Biochemist: The target is a Gamma-glutamylcyclotransferase family protein from Rubritalea, and the binder is a nanobody, each numbered sequentially along the chain shown.
Target sequence: MFEVFVYGSLRQGASNSFRMAGAELLGPGVVSGRLYRVDWYPGIKLSNDRDDASEVIGEVYRIGDSMMAALDEYEGGEYQKKSVQVRKCENCDQAIVWEYLPATEELELIESGDWMDAESP
Starting nanobody, the first parent sequence: QVQLQESGGGLVQAGGSLRLSCAASGRTDGIRESGWFRQAPGKEREFVATVLELSGFIVYADFVKGRFTLSRDNAKNMVYLQMNSLKPEDTAVYYCGAIAYYPESGRLRKREYWGQGTQVTVSS

This is the structural model for those sequences.
């Protein structure tokens, strides 16, 4: 079993939330980083900088091996799995997140850190 | 770029069956996922079923409840939706959709592609 932090298209109410069907929702949480609009989906850049207080809002799920493999395939080569500290989550303090690998300088920063505020209709 | 063409829609009585087909053409080597969505009049487009290309992992919407079966023929770039035990509430335009990855300016980007849709009408 794995704990995963989802912050974009997989979130409850987002366009691809159906992929999380059957996973155990552990609750909301936040991760240090910045959220960018890649296209119809976002990408996070994780932050180690103590001076950067930016947060990305998401949800933590517990998933099995088969769902982990399916989500890896869905996320694809633009992302890399990383272990992160999760704050403001009652049932989890650490999770795996798919961090966006390409450069973000030309991408729109989502200042709220919340994809649900920025998701295209 | 990918083009998707649905076929197999039509009028059927409740309890009947239809088989929808989706033919993919163009740069099909980039396709990583294919599936079906539907849209009834006045409603938002609704997920029906998808299959991931590499693993073959399939997800169905809860309302399917075993009535629909998604299958594929990769040699022909075809995806099928066998719909059994049809109900009037299944009446909708059914869209074939695909997610594909293509390099663009040194990046891979997920692109969504949609067909024009095929009408399924289930009479009571």
């Amino acid at each position: 079993m794995f704990e995963v932090f989802v912050y974009g298209s997989l979130r409850q109410g987002a366009s691809n939330s159906f992929r999380m069907a059957g996973a155990e929702l552990l609750g909301p949480g936040v991760v240090s980083g910045r959220l960018y609009r890649v296209d119809w989906y976002p990408g996070i850049k994780l932050s180690n900088d103590r001076d950067d207080a930016s947060e990305v809002i998401g949800e933590v799920y517990r998933i099995g091996d088969s769902m982990m493999a399916a989500l890896d395939e869905y996320e694809g080569g633009e992302y890399q799995k990383k272990s992160v500290q999760v704050r403001k989550c009652e049932n989890c303090d650490q999770a795996i997140v798919w961090e966006y690998l390409p450069a973000t300088e030309e991408l729109e920063l989502i200042e709220s850190g919340d994809w649900m505020d920025a998701e295209s209709p | 770029q990918v083009q998707l063409q649905e076929s197999g829609g039509g009028l059927v009585q409740a309890g009947g069956s239809l088989r929808l087909s989706c033919a993919a053409s163009g740069r099909t080597d980039g396709i990583r996922e294919s599936g079906w969505f539907r849209q009834a009049p006045g409603k938002e487009r609704e997920f029906v079923a998808t299959v991931l290309e590499l693993s073959g992992f399939i997800v169905y919407a809860d309302f399917v409840k075993g009535r629909f079966t998604l299958s594929r023929d990769n040699a022909k770039n075809m995806v099928y939706l066998q719909m059994n035990s049809l109900k009037p509430e299944d009446t909708a335009v059914y869209y074939c959709g695909a997610i594909a990855y293509y390099p663009e300016s040194g990046r891979l980007r997920k692109r969504e592609y949609w067909g024009q849709g095929t009408q399924v009408t289930v009479s009571s």
Every structure and every effect on binding discussed here comes from a structure prediction model, not from a laboratory test.
The first candidate carries Arg32Tyr in CDR1 and Lys110Phe in CDR3. In the parent sequence, Arg32 only grazes the target's Glu73. Lys110 does far more: its backbone hydrogen-bonds to Trp40 and Tyr41, and its side chain reaches the backbone of Tyr74 and forms a salt bridge with Glu75. What happens?

Structural biologist: The pair is predicted to be badly damaging, and the parent sequence stays. The model no longer settles on a reliable placement, so new contacts can't be read. Phenylalanine has no charge to offer Glu75, which probably contributes, though the two changes aren't separated.

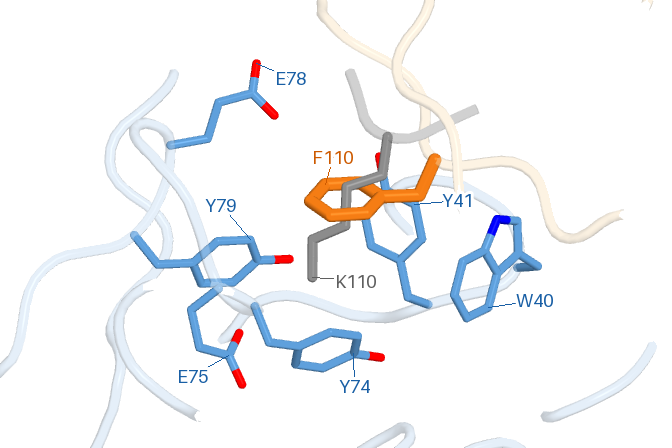
Close-up of Lys110Phe, with the old side chain in gray, the new one in orange and target residues including Trp40, Tyr41, Tyr74 and Glu75 in blue. Here and below, any dashes link polar atoms that lie close in one sampled model; the discussion ignores those that don't recur across predictions.

Biochemist: Next, three CDR2 changes, Thr50Val, Ser55Phe and Phe57Trp, plus Leu108Lys in CDR3. Thr50 packs against the target's Phe18, and Phe57 against Ala70. Ser55 hydrogen-bonds to Glu73 through both backbone and side chain, while Leu108 lightly meets Glu78.

Structural biologist: The modelled interaction gets much weaker, and the candidate is dropped. Its binding position is too uncertain to assign contacts. One likely cost is at 55, where phenylalanine lacks the hydroxyl that serine offers Glu73.

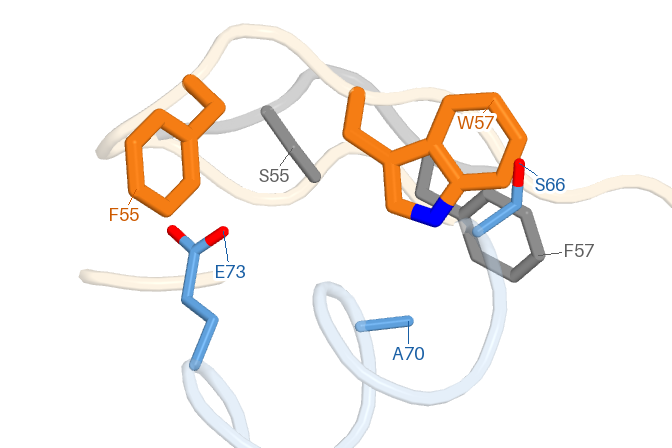
Close-up of Phe57Trp and Ser55Phe beside the target's Ser66, Ala70 and Glu73.

Biochemist: Now Glu33Arg in CDR1, Val59Met in CDR2 and Lys110Arg in CDR3. Glu33 pairs with the target's Arg19 in a salt bridge, Val59 packs on Phe18, and Lys110 holds the contacts already described.

Structural biologist: A large predicted loss, so the parent sequence is unchanged. No dependable interface emerges. Arg33 would put a positive charge near Arg19, where the parent has a negative one, so repulsion is a reasonable suspicion. The trial can't isolate it.

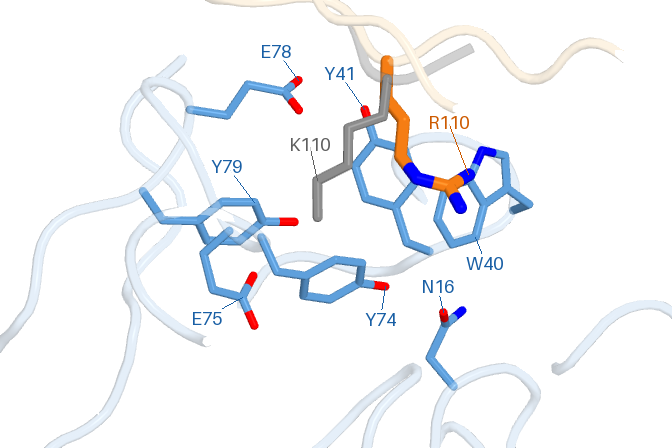
Close-up of Lys110Arg laid onto the parent's pose, with the target's Trp40, Tyr41, Tyr74 and Glu75 among the residues drawn.

Biochemist: Glu33Arg also appears in the next candidate, with Leu52Met in CDR2 and Leu108Gly in CDR3. Leu52 packs on the target's Ala70 and Glu73, which share a helix. Leu108 touches Glu78 only lightly.

Structural biologist: This set is also predicted to be strongly damaging and isn't kept. The model can't place the binder with confidence. The like charges of Arg33 and Arg19 remain a plausible problem, but the other two changes may contribute.

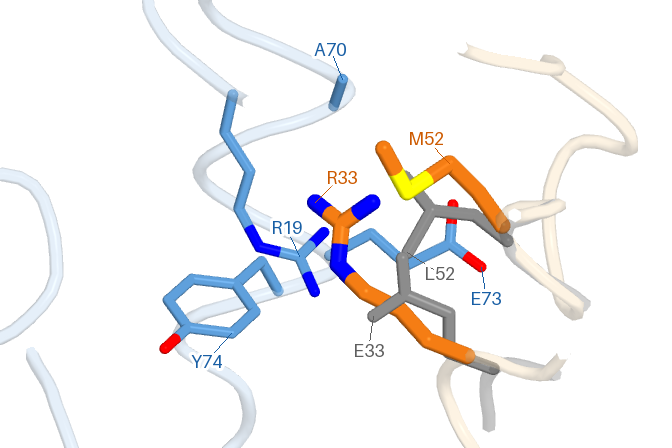
Close-up of Glu33Arg and Leu52Met laid onto the parent's pose, near the target's Arg19, Ala70, Glu73 and Tyr74.

Biochemist: Two CDR3 changes follow: Tyr101Arg and Arg111Ile. The side chain of Tyr101 hydrogen-bonds to the backbone of Tyr74 and Glu75, and the ring packs on Gly76. Arg111 sits near the target's Asp39 with little contact.

Structural biologist: The modelled interaction gets weaker, and neither change is carried forward. Arg101 still reaches the backbone of Tyr74, but Ile111 makes no lasting contact. Phe57 gains packing on Ser66, while Arg109 loses Val38 and Lys110 loses its contacts with Tyr41. Isoleucine can't offer Asp39 a positive charge, which may be part of the cost.

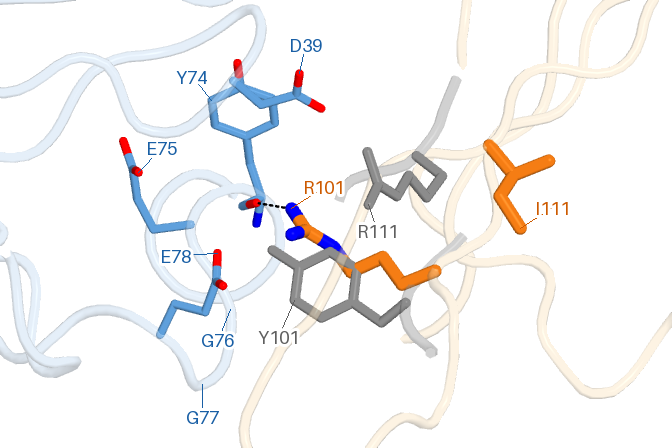
Close-up of Tyr101Arg and Arg111Ile, with the target's Asp39, Tyr74, Glu75 and Gly76 among the residues drawn.

Biochemist: What about Arg32Asn, Leu52Ile, Leu54Lys and Arg109His together? Arg32 grazes Glu73, and Leu52 packs on Ala70 and Glu73. Leu54, in CDR2, packs on Glu73 and hydrogen-bonds to it through its backbone. Arg109, in CDR3, packs on Val38.

Structural biologist: They are predicted to be highly damaging as a group, so the parent sequence holds. The interface can't be resolved reliably. Asparagine removes the positive charge at 32, close to acidic Glu73, which is one possible cost among four changes.

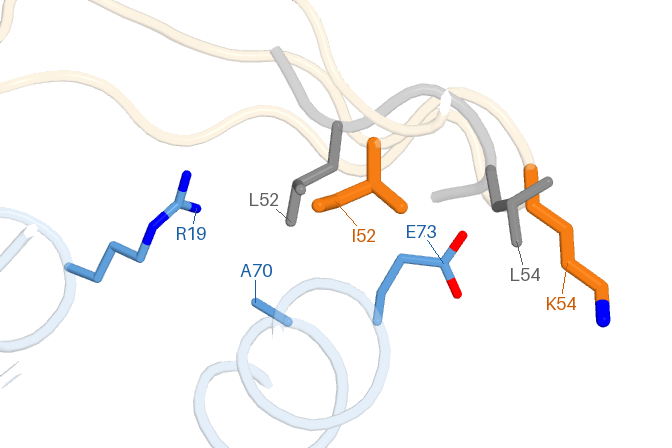
Close-up of Leu52Ile and Leu54Lys near the target's Arg19, Ala70 and Glu73.

Biochemist: Another group of four: Arg32His, Ser55Asn, Arg107Ala and Leu108Val. Arg32 and Leu108 make slight contacts with Glu73 and Glu78, and Ser55 has its two kinds of hydrogen bond to Glu73. Arg107, in CDR3, brushes the target's Tyr100, Pro102 and Ala103.

Structural biologist: The predicted interaction is far weaker, and all four are discarded. The new arrangement is too poorly defined to interpret. Alanine is much shorter than arginine and uncharged, so reach toward Tyr100 is probably lost, but that may not be the main cause.

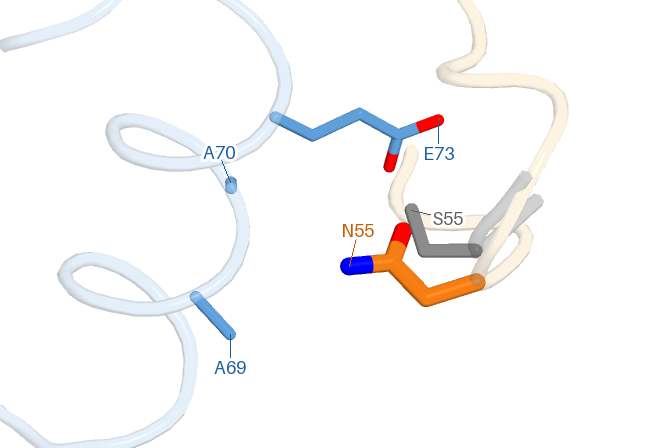
Close-up of Ser55Asn beside the target's Ala69, Ala70 and Glu73.

Biochemist: Here is a single change, Ile99Val in CDR3. Ile99 packs on the target's Trp40.

Structural biologist: It is predicted to be damaging, and Ile99 stays. Val99 has no stable contact with the target. Nearby, Tyr101 loses its bond to the backbone of Glu75, Arg109 its packing on Val38, and Lys110 its packing on Glu75. Valine is smaller than isoleucine, so it probably fills the space beside Trp40 less well.

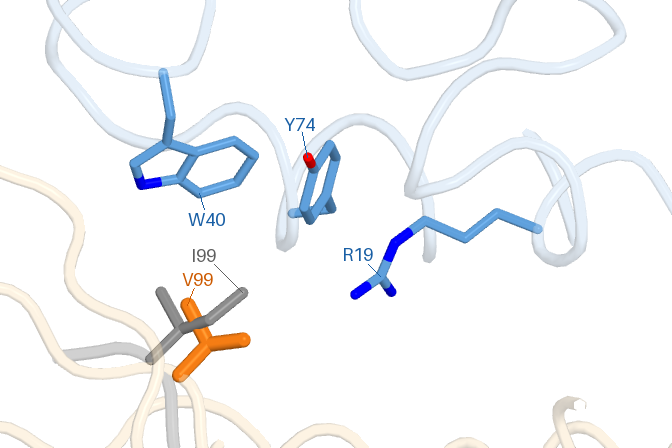
Close-up of Ile99Val with the target's Arg19, Trp40 and Tyr74.

Biochemist: Position 99 changes to proline in the next candidate, Ile99Pro, alongside Phe57Glu in CDR2. The parent residues pack on Trp40 and Ala70 respectively.

Structural biologist: The loss is predicted to be large, so both changes are left behind. No trustworthy set of contacts is available. Glutamate replaces an apolar ring with a charge beside Ala70, a likely mismatch, though proline may also do harm.

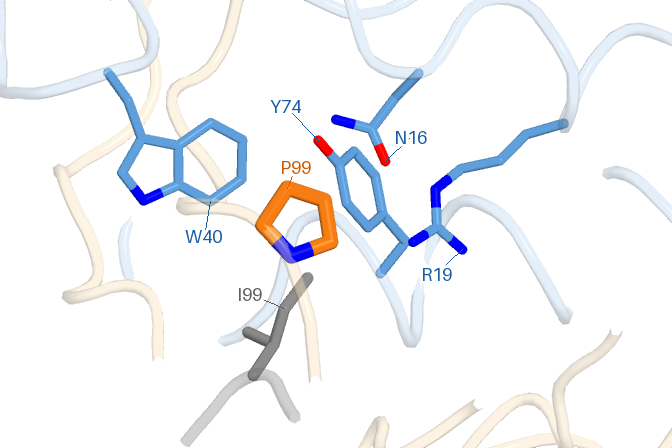
Close-up of Ile99Pro laid onto the parent's pose, with the target's Arg19, Trp40 and Tyr74 among the residues drawn.

Biochemist: Then come Leu52Lys, Arg109Lys and Arg111Asn. Leu52 packs on Ala70 and Glu73, Arg109 packs on Val38, and Arg111 lies lightly against Asp39.

Structural biologist: This combination is predicted to weaken binding severely, and it goes no further. The model leaves the binder's position unclear. Lysine brings a charge to a spot where leucine packs on Ala70, which may be unfavorable. The separate contributions are unknown.

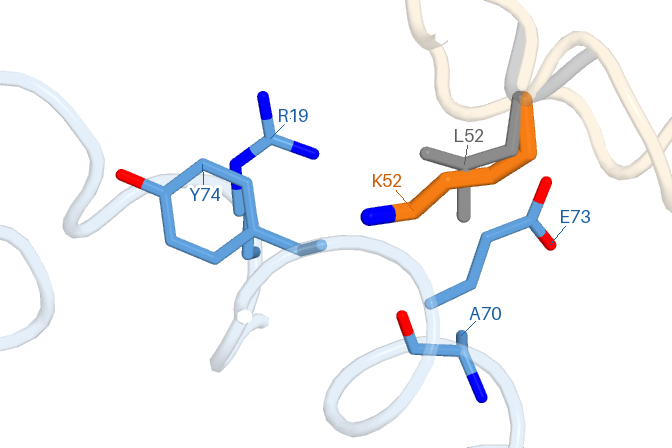
Close-up of Leu52Lys laid onto the parent's pose, near the target's Arg19, Ala70, Glu73 and Tyr74.

Biochemist: The following candidate has Leu52Ile, Leu54Gly and Ile99Met. The first two parent residues pack on Glu73, Leu52 also covers Ala70, and Ile99 meets Trp40.

Structural biologist: The modelled interaction gets weaker, and the parent sequence is retained. The contacts can't be assigned with confidence. Glycine has no side chain to pack on Glu73, a probable cost, but not one this trial isolates.

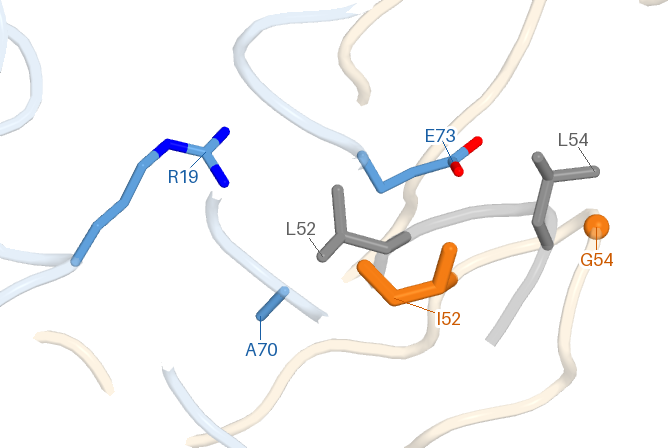
Close-up of Leu52Ile and Leu54Gly with the target's Arg19, Ala70 and Glu73.

Biochemist: Tyr101Arg now appears alone. Tyr101 uses its side chain to bond to the backbone of Tyr74 and Glu75, and it packs on Gly76.

Structural biologist: Alone, it is predicted to be advantageous, and Arg101 enters the parent sequence. Its side chain hydrogen-bonds to the backbone of Glu73 and Tyr74. Lys110 gives up its salt bridge with Glu75 but bonds to that residue's backbone, and Arg109 loses packing on Val38. Arginine's positive charge may suit this acidic stretch. The comparison also implicates Arg111Ile in the earlier loss.

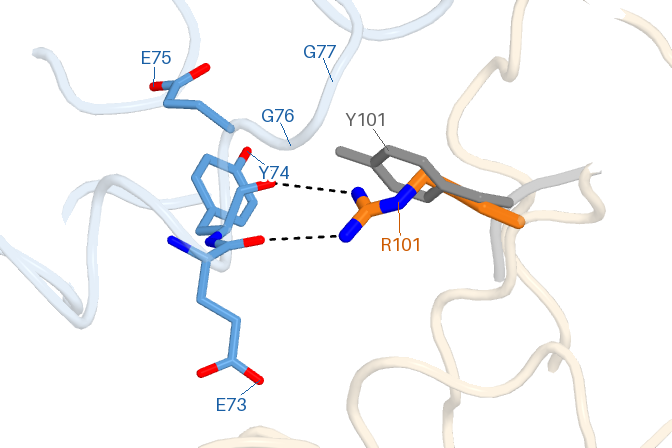
Close-up of Tyr101Arg, with the target's Glu73, Tyr74, Glu75 and Gly76 among the residues drawn.

Biochemist: From that parent, consider Arg101Thr with Arg109Leu. Arg101 bonds to the backbone of Glu73 and Tyr74, while Arg109 now makes only light contacts around Val38, Tyr41 and Glu78.

Structural biologist: The modelled interaction gets stronger, and both changes are kept. Thr101 makes no firm contact, and Leu109 stays lightly placed. Arg107 now hydrogen-bonds to Tyr100 and to the backbone of Ala103, and the backbone of Leu108 bonds to Glu78. Lys110 loses contacts with Tyr74 and Glu75. The gains at 107 and 108 may outweigh those losses, but which change brings them is unclear.

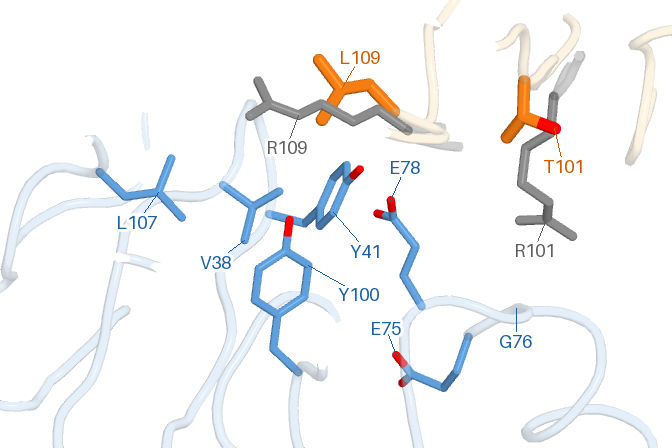
Close-up of Arg109Leu and Arg101Thr, with the target's Val38, Tyr41, Glu78 and Tyr100 among the residues drawn.

Biochemist: Next are Arg32Ser, Leu52Ile, Leu54Trp and Leu109Ile. In this parent, Arg32 bonds to the backbone of Glu73 and Tyr74. Leu52 packs on Ala70 and Glu73, Leu54 packs on and backbone-bonds to Glu73, and Leu109 makes light contacts.

Structural biologist: A strongly damaging prediction, so none is adopted. Ser32 has no stable contact, Ile52 keeps Glu73 but not Ala70, and Trp54 barely meets Glu73. Ile109 packs on Asp39, yet Ile99 loses Trp40 and Leu108 loses its bond to Glu78. Serine is probably too short to replace Arg32's reach, one likely cost of several.

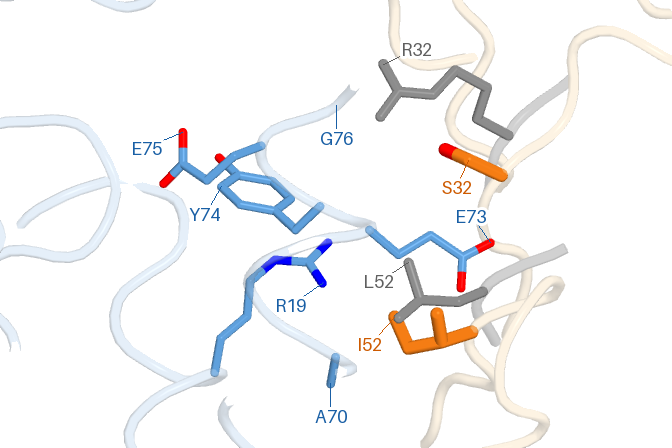
Close-up of Leu52Ile and Arg32Ser, with the target's Ala70, Glu73, Tyr74 and Glu75 among the residues drawn.

Biochemist: How do Thr50Trp, Leu109Trp and Lys110Arg fare? Thr50 packs on Phe18, and Leu109 is lightly placed. Lys110 bonds through its backbone to Trp40 and Tyr41, and through its side chain to the backbone of Tyr74.

Structural biologist: They are predicted to be far worse together, and the parent sequence remains. Trp50 still packs on Phe18, Trp109 packs on Asp39, and Arg110 reaches the backbone of Tyr74 and Glu75. Arg110 loses the backbone bond to Tyr41, and Arg107 loses Ala103. Those modest losses don't explain so large a drop.

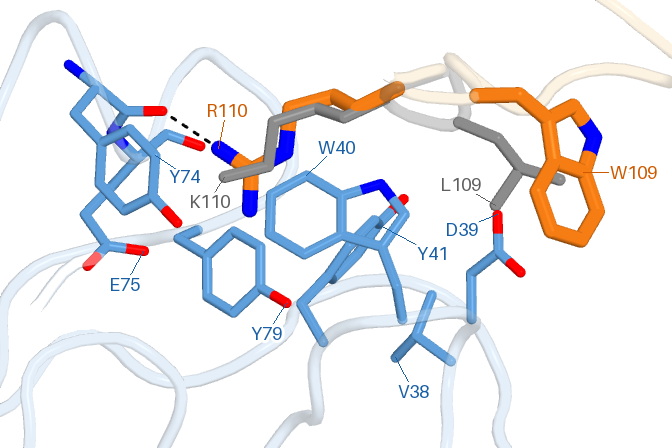
Close-up of Lys110Arg and Leu109Trp, with the target's Asp39, Trp40, Tyr41 and Tyr74 among the residues drawn.

Biochemist: Now Glu53Phe and Ser55Thr in CDR2, with Thr101Arg in CDR3. Glu53 barely meets Glu73, Ser55 hydrogen-bonds to Glu73, and Thr101 has no steady contact.

Structural biologist: The trio is predicted to be advantageous and joins the parent sequence. Phe53 forms a backbone hydrogen bond to Glu73. Thr55 keeps both kinds of bond to Glu73 and adds packing on Ala69, plausibly through its extra methyl group. Arg101 bonds to the backbone of Tyr74, Phe57 packs on Ser66, and Lys110 regains its salt bridge with Glu75. Credit can't be divided among the three.

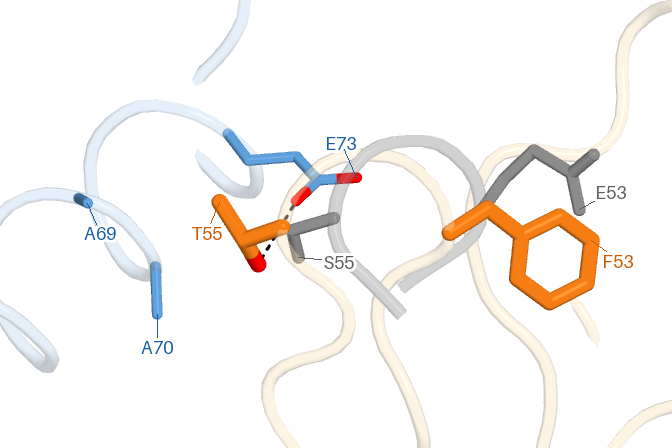
Close-up of Ser55Thr and Glu53Phe beside the target's Ala69, Ala70 and Glu73.

Biochemist: The next candidate combines Leu54Ile, Ile99Leu, Pro103Tyr and Glu104Arg. Leu54 packs on and backbone-bonds to Glu73, Ile99 now packs on Tyr74, and the CDR3 residues Pro103 and Glu104 have no steady contact.

Structural biologist: The modelled interaction gets stronger, and all four are carried forward. Ile54 and Leu99 preserve their predecessors' contacts, as expected from similar size and polarity. Tyr103 and Arg104 still touch nothing steadily. Val59 gains packing on Phe18 and Arg107 on Leu107, while Leu108 loses its backbone bond to Glu78 and Lys110 its salt bridge. The contacts don't show which change drives the gain.

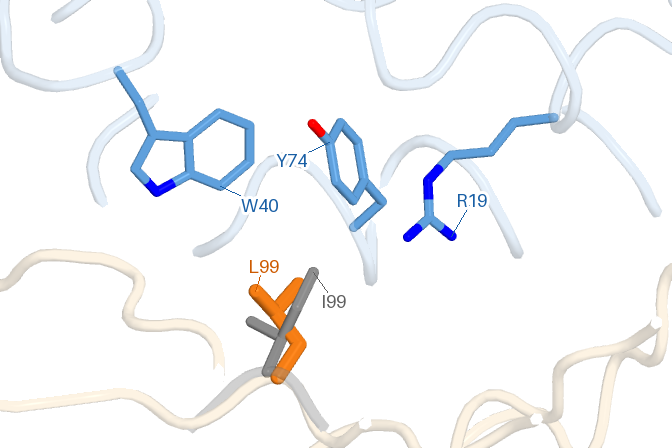
Close-up of Ile99Leu with the target's Arg19, Trp40 and Tyr74.

Biochemist: Which design is best overall, and what does this target want from a binder?

Structural biologist: The last candidate is the best, with a predicted interaction far stronger than the starting nanobody's.
Final nanobody sequence: QVQLQESGGGLVQAGGSLRLSCAASGRTDGIRESGWFRQAPGKEREFVATVLFITGFIVYADFVKGRFTLSRDNAKNMVYLQMNSLKPEDTAVYYCGALARYYRSGRLLKREYWGQGTQVTVSS

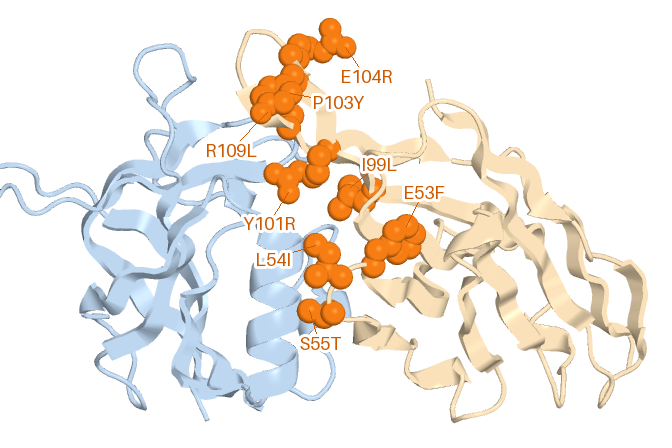
The whole final complex, with the target in pale blue, the binder in pale orange and side chains that differ from the start as orange spheres.

The predictions favor an apolar cluster around the target's Phe18, built from Phe37, Phe47, Thr50 and Val59, with Glu33 pairing with Arg19. Both candidates with arginine at 33 lose heavily, always in company, so a positive charge there looks risky.

Along the helix bearing Ala70 and Glu73, they favor leucine at 52, an aromatic ring at 57, and leucine or isoleucine at 54. Threonine at 55 combines hydrogen bonding with packing. Every replacement of Leu52 sits in a losing group, as do lysine, glycine and tryptophan at 54, but none is tested alone.

In CDR3, Lys110 is best left alone: phenylalanine and arginine appear only in losing combinations. At 99, leucine or isoleucine is favored, and valine alone is damaging. Arginine at 101 helps when introduced alone and forms a salt bridge with Glu78 in the final model, though threonine also appears in an improving pair. Arg107 is worth keeping for its contacts with Tyr100 and Ala103, and Arg111 for its charge near Asp39. Such preferences are guides for the next design, not proof of binding.